Side-chain replacements in a nanobody against a squalene cyclase N-terminal domain

The target is a squalene cyclase N-terminal domain-containing protein from a marine sediment metagenome.

Target sequence: MKALLDLLTERQRQSGMWSADHDDGHTSQDWDRFIRCRLDEFYSDNPGGGTTPERRRRELMIHIAALALAALEADDRGGLAMRT

Starting nanobody, numbered sequentially rather than by an antibody scheme: QVQLQESGGGLVQAGGSLRLSCAASGRTSSIRGMGWFRQAPGKEREFVATISWRSGFTYYTDSVKGRFTISRDNAKNTVYLQMNSLKPDDTAVYYCAASSSWDFFKPGPEAFDYWGQGTQVTVSS

A model of the two together, with the target as the first chain:
């Protein structure tokens, strides 16, 4: 339950930044690139105070899961997410 | 706390080239990504390109792929947009933007914290 709440909270935050129309135009290669970029930023980041390695890793997992969910939602609307 | 200054805009004939620059000043250590947006009269601000400050990852809107190249010079805290094969449809005010969050790589205007004043690019036919 908590993991799903955290995921849906992050999805709601993202939907305030990117419209369905923008998401629907992204191909599978775009979504792969977004996830790879998030991973690259995690390993290049220098974490500050107020967090732990475990919380940083959980945040990463939530962000990756939310990106994957956004791609599935775009596919459900008939967008390009499963096209190469 | 971050200031962005664009330069390099102007008038050019179709098929021509321009290079935009955006210099960042202030607390630039917080920047994770930079990019360019554009706004034509009567239209909403449109994403053009982004670049990751640390990894160099780039992402472009489809209408500019193969014609525009985003690059960075981290020593000068500057991002560039090389615009080749310009078309009248590229006419817009171009805005430099910077983000201190992870959100820059799935670009929309809400993901960017800092904005320049804009530079006009006009492409005549």
């Amino acid at each position: 339950m908590k993991a799903l709440l955290d995921l849906l909270t992050e999805r709601q935050r993202q939907s305030g930044m990117w419209s369905a129309d923008h998401d629907d135009g992204h191909t599978s290669q775009d979504w792969d690139r977004f996830i790879r970029c998030r991973l690259d930023e995690f390993y290049s980041d220098n974490p500050g105070g107020g967090t732990t390695p475990e919380r940083r890793r959980r945040e990463l997992m939530i962000h990756i899961a939310a990106l994957a969910l956004a791609a599935l939602e775009a596919d459900d609307r008939g967008g390009l997410a499963m096209r190469t | 706390q971050v200031q962005l200054q664009e330069s390099g805009g102007g008038l050019v004939q179709a098929g021509g080239s321009l290079r935009l620059s955006c210099a960042a000043s202030g607390r630039t250590s917080s920047i994770r990504g930079m990019g360019w947006f554009r706004q034509a009269p009567g239209k909403e601000r449109e994403f053009v390109a982004t670049i990751s400050w640390r990894s160099g990852f780039t992402y472009y809107t489809d209408s500019v792929k193969g014609r525009f190249t985003i690059s960075r010079d981290n020593a000068k805290n500057t991002v560039y947009l090389q615009m080749n094969s310009l078309k009248p449809d590229d006419t817009a005010v171009y805005y430099c933007a910077a983000s201190s969050s992870w959100d820059f790589f799935k670009p929309g205007p809400e993901a960017f914290d800092y904005w320049g004043q804009g530079t006009q690019v006009t492409v005549s036919s």

All structures and outcomes here are computed, so each verdict reflects a prediction and not a laboratory measurement.

The first mutant changes the nanobody's serine 52 to arginine, serine 55 to tyrosine and glycine 108 to tryptophan. Predicted affinity falls far below that of the starting design, which is the reference. In the reference, Ser52 hydrogen-bonds to target Glu41, while Ser55 and Gly108 only graze the target. Three larger side chains may crowd the interface, but the mutant has no reliable modelled pose to confirm this.

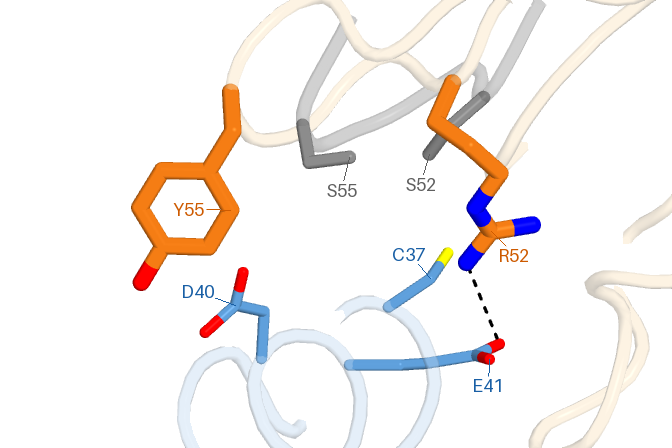
Serine 52 to arginine and serine 55 to tyrosine near target Cys37, Asp40 and Glu41, with old side chains gray, new ones orange and target residues blue. Each close-up shows one of several predicted models, with close polar atoms joined by dashes; the description keeps to bonds found in a majority of the models.

Changing glycine 108 to tryptophan alone seems, in the prediction, to hurt binding. The glycine, in CDR3, lies at the edge of target Trp18. An indole ring could pack there, but no dependable pose emerges, and the loss goes unexplained.

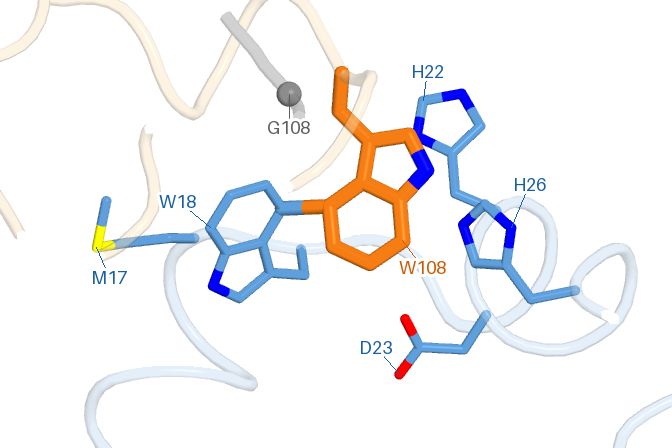
Glycine 108 to tryptophan, with target Trp18, His22 and His26.

With arginine 54 changed to tyrosine, predicted binding suffers. Arg54, in CDR2, rests against target Ser44 and forms a salt bridge with target Asp45. A neutral tyrosine cannot keep that bridge, a plausible cost here, although its own placement is uncertain.

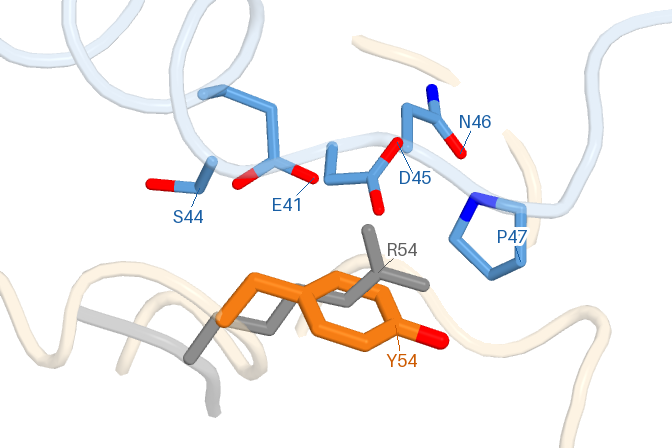
Arginine 54 to tyrosine, with target Ser44, Asp45 and Asn46.

Together, tyrosine 59 to phenylalanine, tryptophan 102 to lysine and glycine 108 to tryptophan amount to a predicted improvement. Phe59 gives up hydrogen bonds to target His26 and Asp30 and packs against target Arg33, Phe34 and Cys37. Where Trp102 lay against target Arg38, Glu41, Asp45 and His63, Lys102 keeps the histidine contact and pairs with target Glu10, despite the like charge of target Arg13 nearby. Trp108 now meets target Trp18 and His22, so its value apparently depends on its companions. All three carry forward in the new reference.

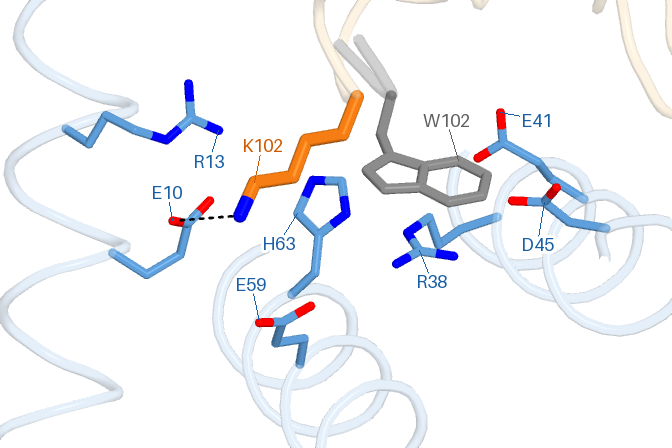
Tryptophan 102 to lysine, with target Glu10, Arg13, Glu41 and His63.

For the mutant with lysine 102 to leucine, aspartate 103 to asparagine and alanine 111 to arginine, binding probably deteriorates sharply, and no pose is predicted with confidence. The first two replacements remove the charges that pair with target Glu10 and Arg13, respectively. The third adds bulk beside target Met17 and Trp18. Any of these could contribute.

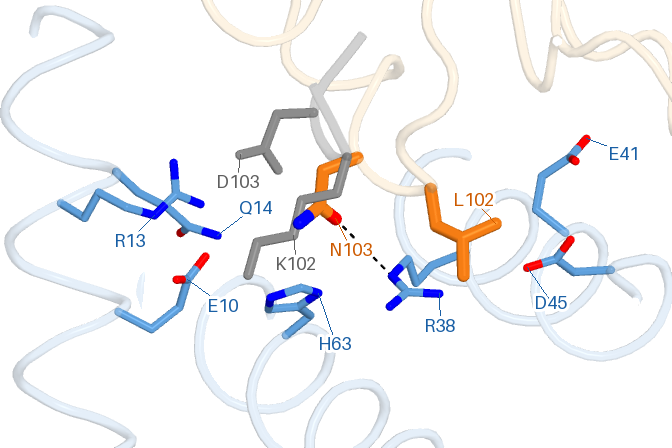
Lysine 102 to leucine and aspartate 103 to asparagine, with target Glu10, Arg13 and His63.

After arginine 32 to asparagine, lysine 106 to phenylalanine and tryptophan 108 to proline, computed affinity is greatly reduced. The reference has salt bridges from Arg32, in CDR1, to target Glu41 and from Lys106 to target Asp23. The mutant lacks both charges and the ring at 108, which may be why it finds no convincing pose.

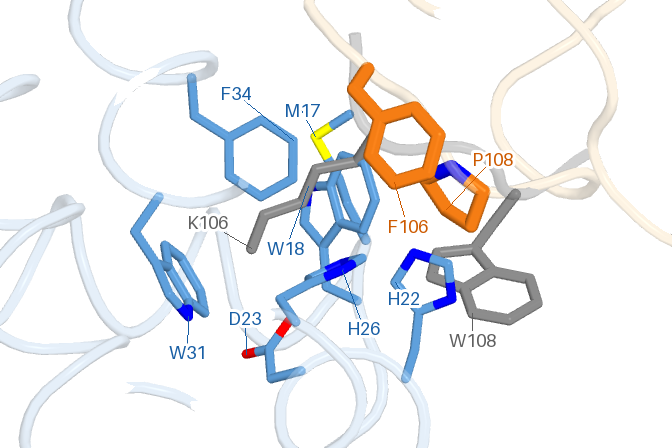
Lysine 106 to phenylalanine and tryptophan 108 to proline, with target Trp18, His22 and Asp23.

Combining arginine 54 to asparagine with lysine 106 to phenylalanine and tryptophan 108 to proline appears to weaken modelled binding. Asn54 touches target Ser44 but loses the bridge to Asp45. Phe106 packs against target His22, His26 and Phe34 without pairing with Asp23, and Pro108 only brushes target Met17. Lys102 also loses target Glu10. The new aromatic contacts apparently do not repay these losses.

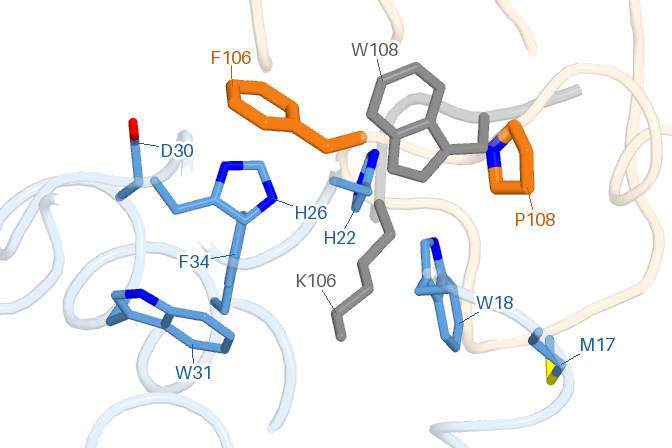
Lysine 106 to phenylalanine and tryptophan 108 to proline, with target Met17, Trp18, His22 and Phe34.

When phenylalanine 105 becomes methionine, predicted binding improves greatly. Both side chains contact target Phe34 and Cys37, but methionine trades target His63 and Leu67 for Arg38. Elsewhere, Arg54 gains a salt bridge to target Glu41, and Lys102 gains one to target Glu59. The flexible hydrophobic chain may let this particular design settle into better charge pairing. This mutant becomes the reference.

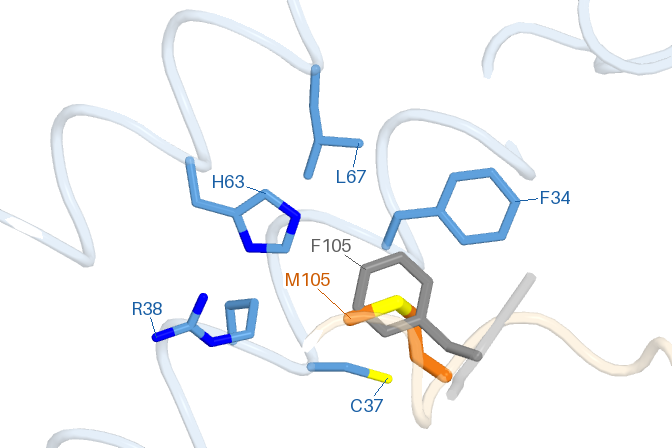
Phenylalanine 105 to methionine, with target Phe34, Cys37, Arg38, His63 and Leu67.

Phenylalanine 59 to tyrosine, methionine 105 to phenylalanine and lysine 106 to tyrosine add up to a large predicted setback. Tyr59 hydrogen-bonds to target Asp30, Phe105 regains target His63 and Leu67, and Tyr106 hydrogen-bonds to target Trp18, Asp23 and His26. However, the salt bridges from Lys106 to target Asp23 and from Lys102 to target Glu59 disappear. Neutral hydrogen bonds may be poor substitutes, though the damage cannot be assigned to one replacement.

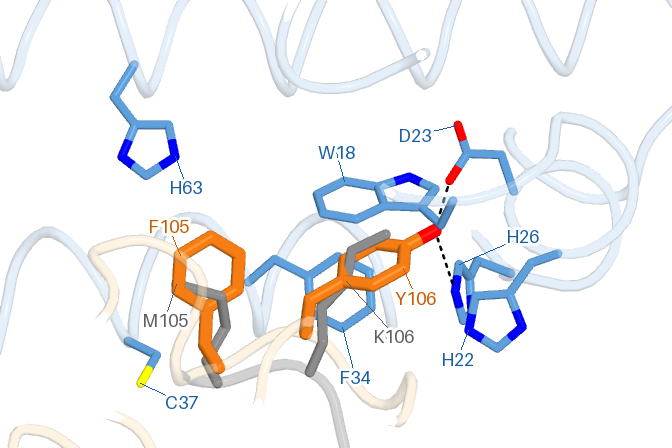
Lysine 106 to tyrosine and methionine 105 to phenylalanine, with target Trp18, Asp23, Phe34 and His63.

A mutant carrying arginine 32 to aspartate, tryptophan 108 to alanine and alanine 111 to valine is expected to bind far less well. Its pose is unresolved. Aspartate would put a negative charge where arginine paired with target Glu41, and alanine is too small to cover target Trp18, His22 and His26 as the tryptophan did. The effect of a larger residue at 111, beside target Trp18, cannot be separated out.

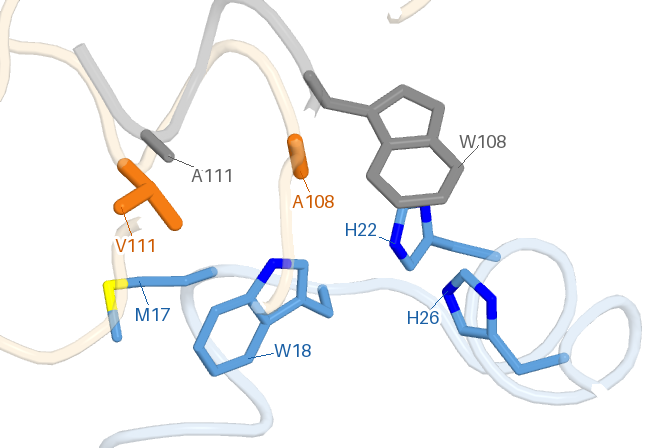
Tryptophan 108 to alanine and alanine 111 to valine, with target Met17, Trp18, His22 and His26.

Predicted affinity rises after arginine 54 to tyrosine, serine 100 to threonine and methionine 105 to phenylalanine. Tyr54 abandons the bridges to target Glu41 and Asp45 and lies against Asn46 and Pro47 in a target loop, where proline offers a good surface for an aromatic ring. Phe105 adds target His63 and Leu67 to the methionine's contacts, and neither residue at 100 makes steady contact. Tyr54 was unfavorable in the starting design, and methionine previously beat phenylalanine at 105, so context evidently matters. All three replacements enter the reference.

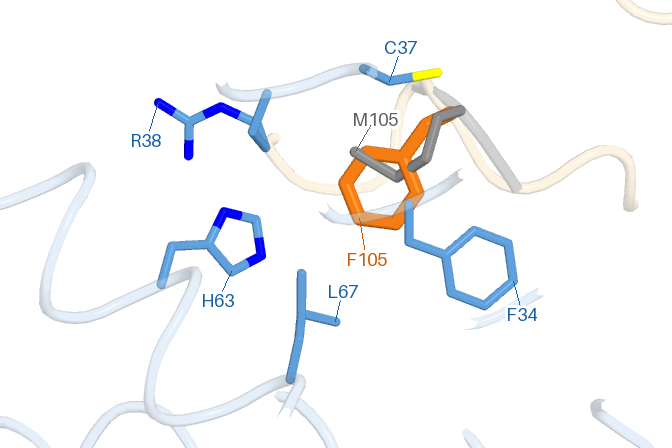
Methionine 105 to phenylalanine, with target Phe34, Cys37, Arg38, His63 and Leu67.

Tyrosine 54 to threonine looks very harmful to predicted binding. The short side chain leaves target Asn46 and Pro47 and only skims Glu41, Ser44 and Asp45, while Phe104 and Phe105 each lose a contact too. This single replacement suggests that the ring's reach to the target loop matters in the present reference.

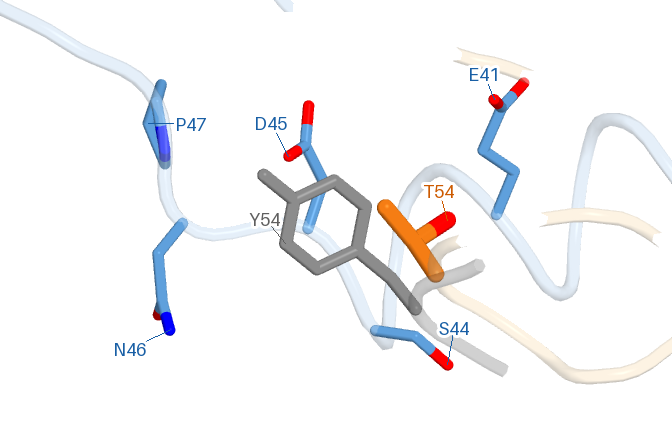
Tyrosine 54 to threonine, with target Asp45, Asn46 and Pro47.

With tyrosine 54 to asparagine, phenylalanine 59 to tyrosine and tryptophan 108 to proline, modelled binding suffers badly. No trustworthy pose remains. Losing both the ring against target Pro47 and the ring against target Trp18 is a plausible cause.

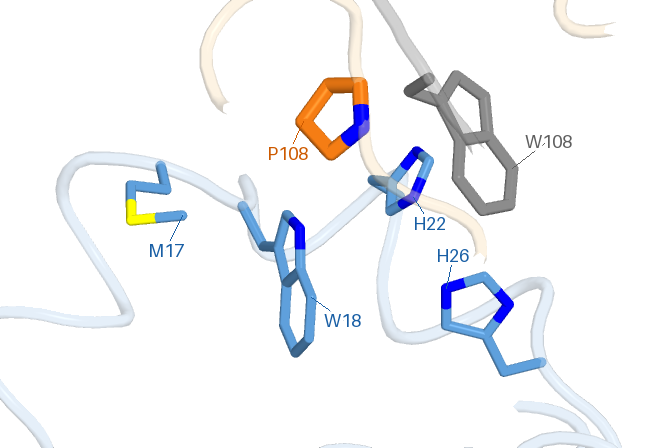
Tryptophan 108 to proline, with target Trp18, His22 and His26.

The combination of tyrosine 54 to leucine, phenylalanine 57 to leucine and phenylalanine 104 to tyrosine is a major setback in the prediction. Leu54 touches target Glu41 and Asn46 but misses Pro47, and Leu57 keeps target Arg36 and Cys37 but loses Arg33. Tyr104 retains its packing and adds hydrogen bonds to target Glu41 and the Cys37 backbone. These apparently fail to offset the lost contacts, although the hydroxyl could carry its own cost.

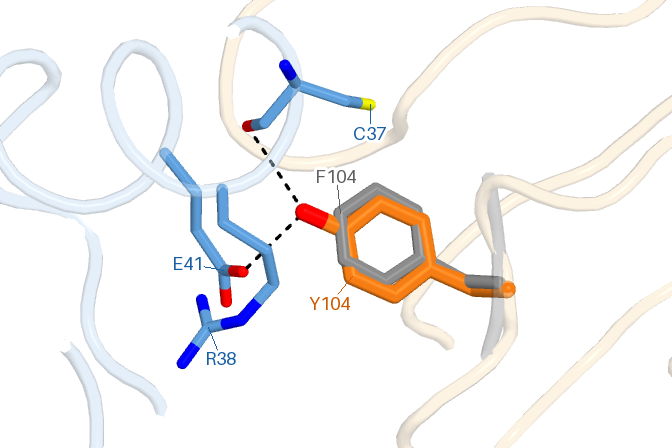
Phenylalanine 104 to tyrosine, with target Cys37, Arg38 and Glu41.

For phenylalanine 59 to tyrosine alone, binding probably persists about unchanged. Either ring packs against target Arg33, and the hydroxyl finds no steady partner. The reference keeps phenylalanine.

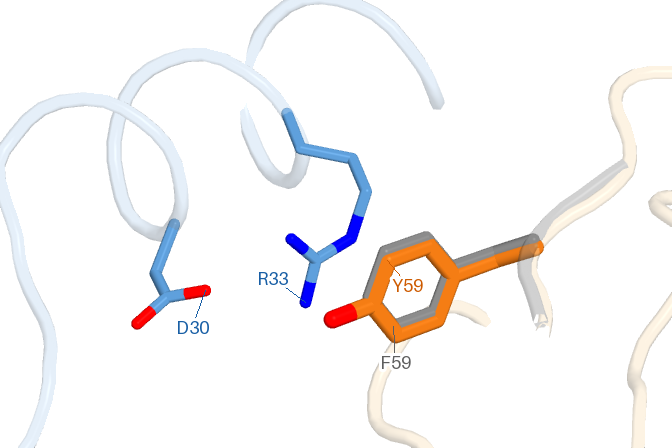
Phenylalanine 59 to tyrosine, with target Asp30 and Arg33.

Expected affinity drops steeply after tryptophan 53 to arginine, tyrosine 54 to asparagine and tryptophan 108 to proline. Position 53 makes no steady contact in either form. Asn54 exchanges target Asn46 and Pro47 for Ser44 and a hydrogen bond to Glu41, while Pro108 keeps target Trp18 but loses both histidines. Lys102 also parts from target Glu10. Again, new polar contacts do not seem to make up for the missing rings.

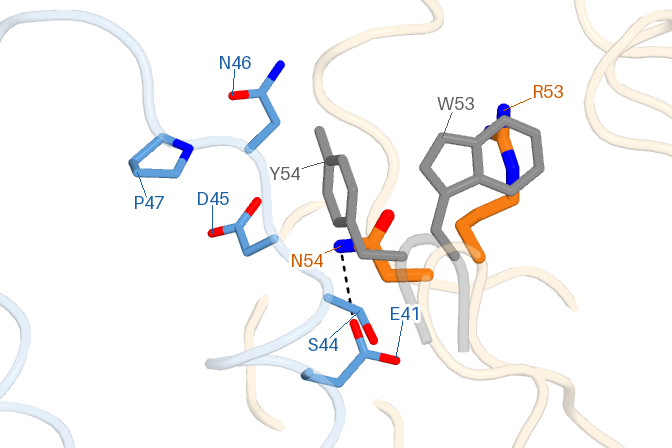
Tyrosine 54 to asparagine and tryptophan 53 to arginine, with target Glu41, Ser44, Asn46 and Pro47.

Arginine 32 to asparagine, phenylalanine 59 to tyrosine and lysine 102 to tryptophan together seem to hurt predicted binding severely, leaving no credible pose. Because Tyr59 alone is neutral in this reference, suspicion falls on the other two, which remove the charges paired with target Glu41 and Glu10.

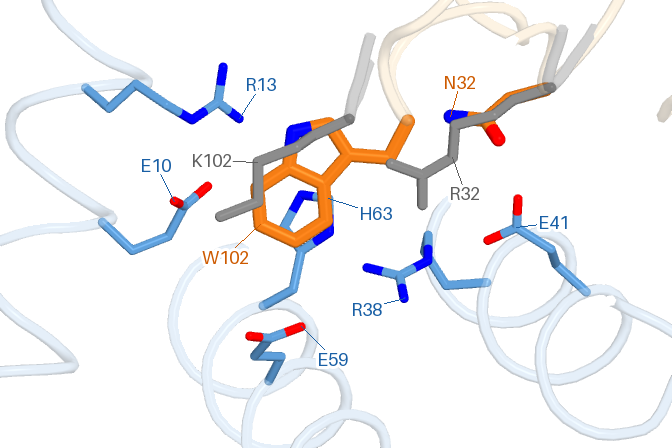
Lysine 102 to tryptophan and arginine 32 to asparagine, laid onto the reference pose, with target Glu10, Arg13 and Glu41.

When phenylalanine 104 becomes valine, computed binding suffers greatly. The phenyl ring lies along a target helix, against Cys37, Arg38 and Glu41. Valine is also hydrophobic but is probably too short to span that surface, an inference made without a reliable mutant pose.

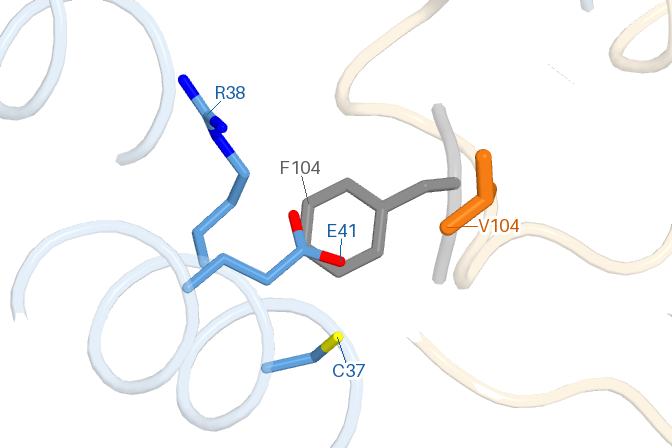
Phenylalanine 104 to valine, with target Cys37, Arg38 and Glu41.

The best design overall is the standing reference, which differs from the start by Tyr54, Phe59, Thr100, Lys102 and Trp108. It is predicted to bind far better than the start, with a confidently modelled interface.

Final sequence: QVQLQESGGGLVQAGGSLRLSCAASGRTSSIRGMGWFRQAPGKEREFVATISWYSGFTFYTDSVKGRFTISRDNAKNTVYLQMNSLKPDDTAVYYCAASTSKDFFKPWPEAFDYWGQGTQVTVSS

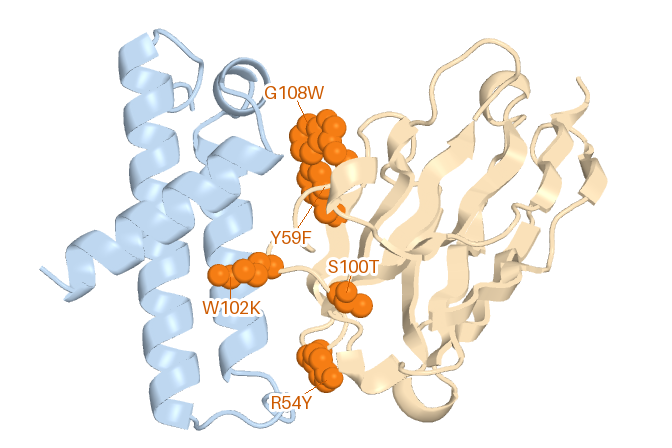
The whole final complex, with the target pale blue, the nanobody pale orange and the side chains that differ from the start as orange spheres.

Against this target, the predictions favor large hydrophobic side chains along the helix running from Arg33 to Glu41. Nanobody Phe57 and Phe104 lie there, with phenylalanine or tyrosine at 59 and, depending on context, phenylalanine or methionine at 105. They also favor Tyr54 against target Asn46 and Pro47, and Trp108 against target Trp18, His22 and His26, although neither helps when added alone to the starting design.

Around these rings, the favored designs pair nanobody Arg32 with target Glu41, Lys102 with target Glu10, Asp103 with target Arg13, and Lys106 with target Asp23. The evidence for these charges comes from combined replacements. The clearest changes to avoid are shrinking Tyr54 or Phe104, since each alone causes a large predicted loss. Combinations that remove Trp108 or neutralize the charges at 32, 102, 103 or 106 are also disfavored, even when they add hydrogen bonds.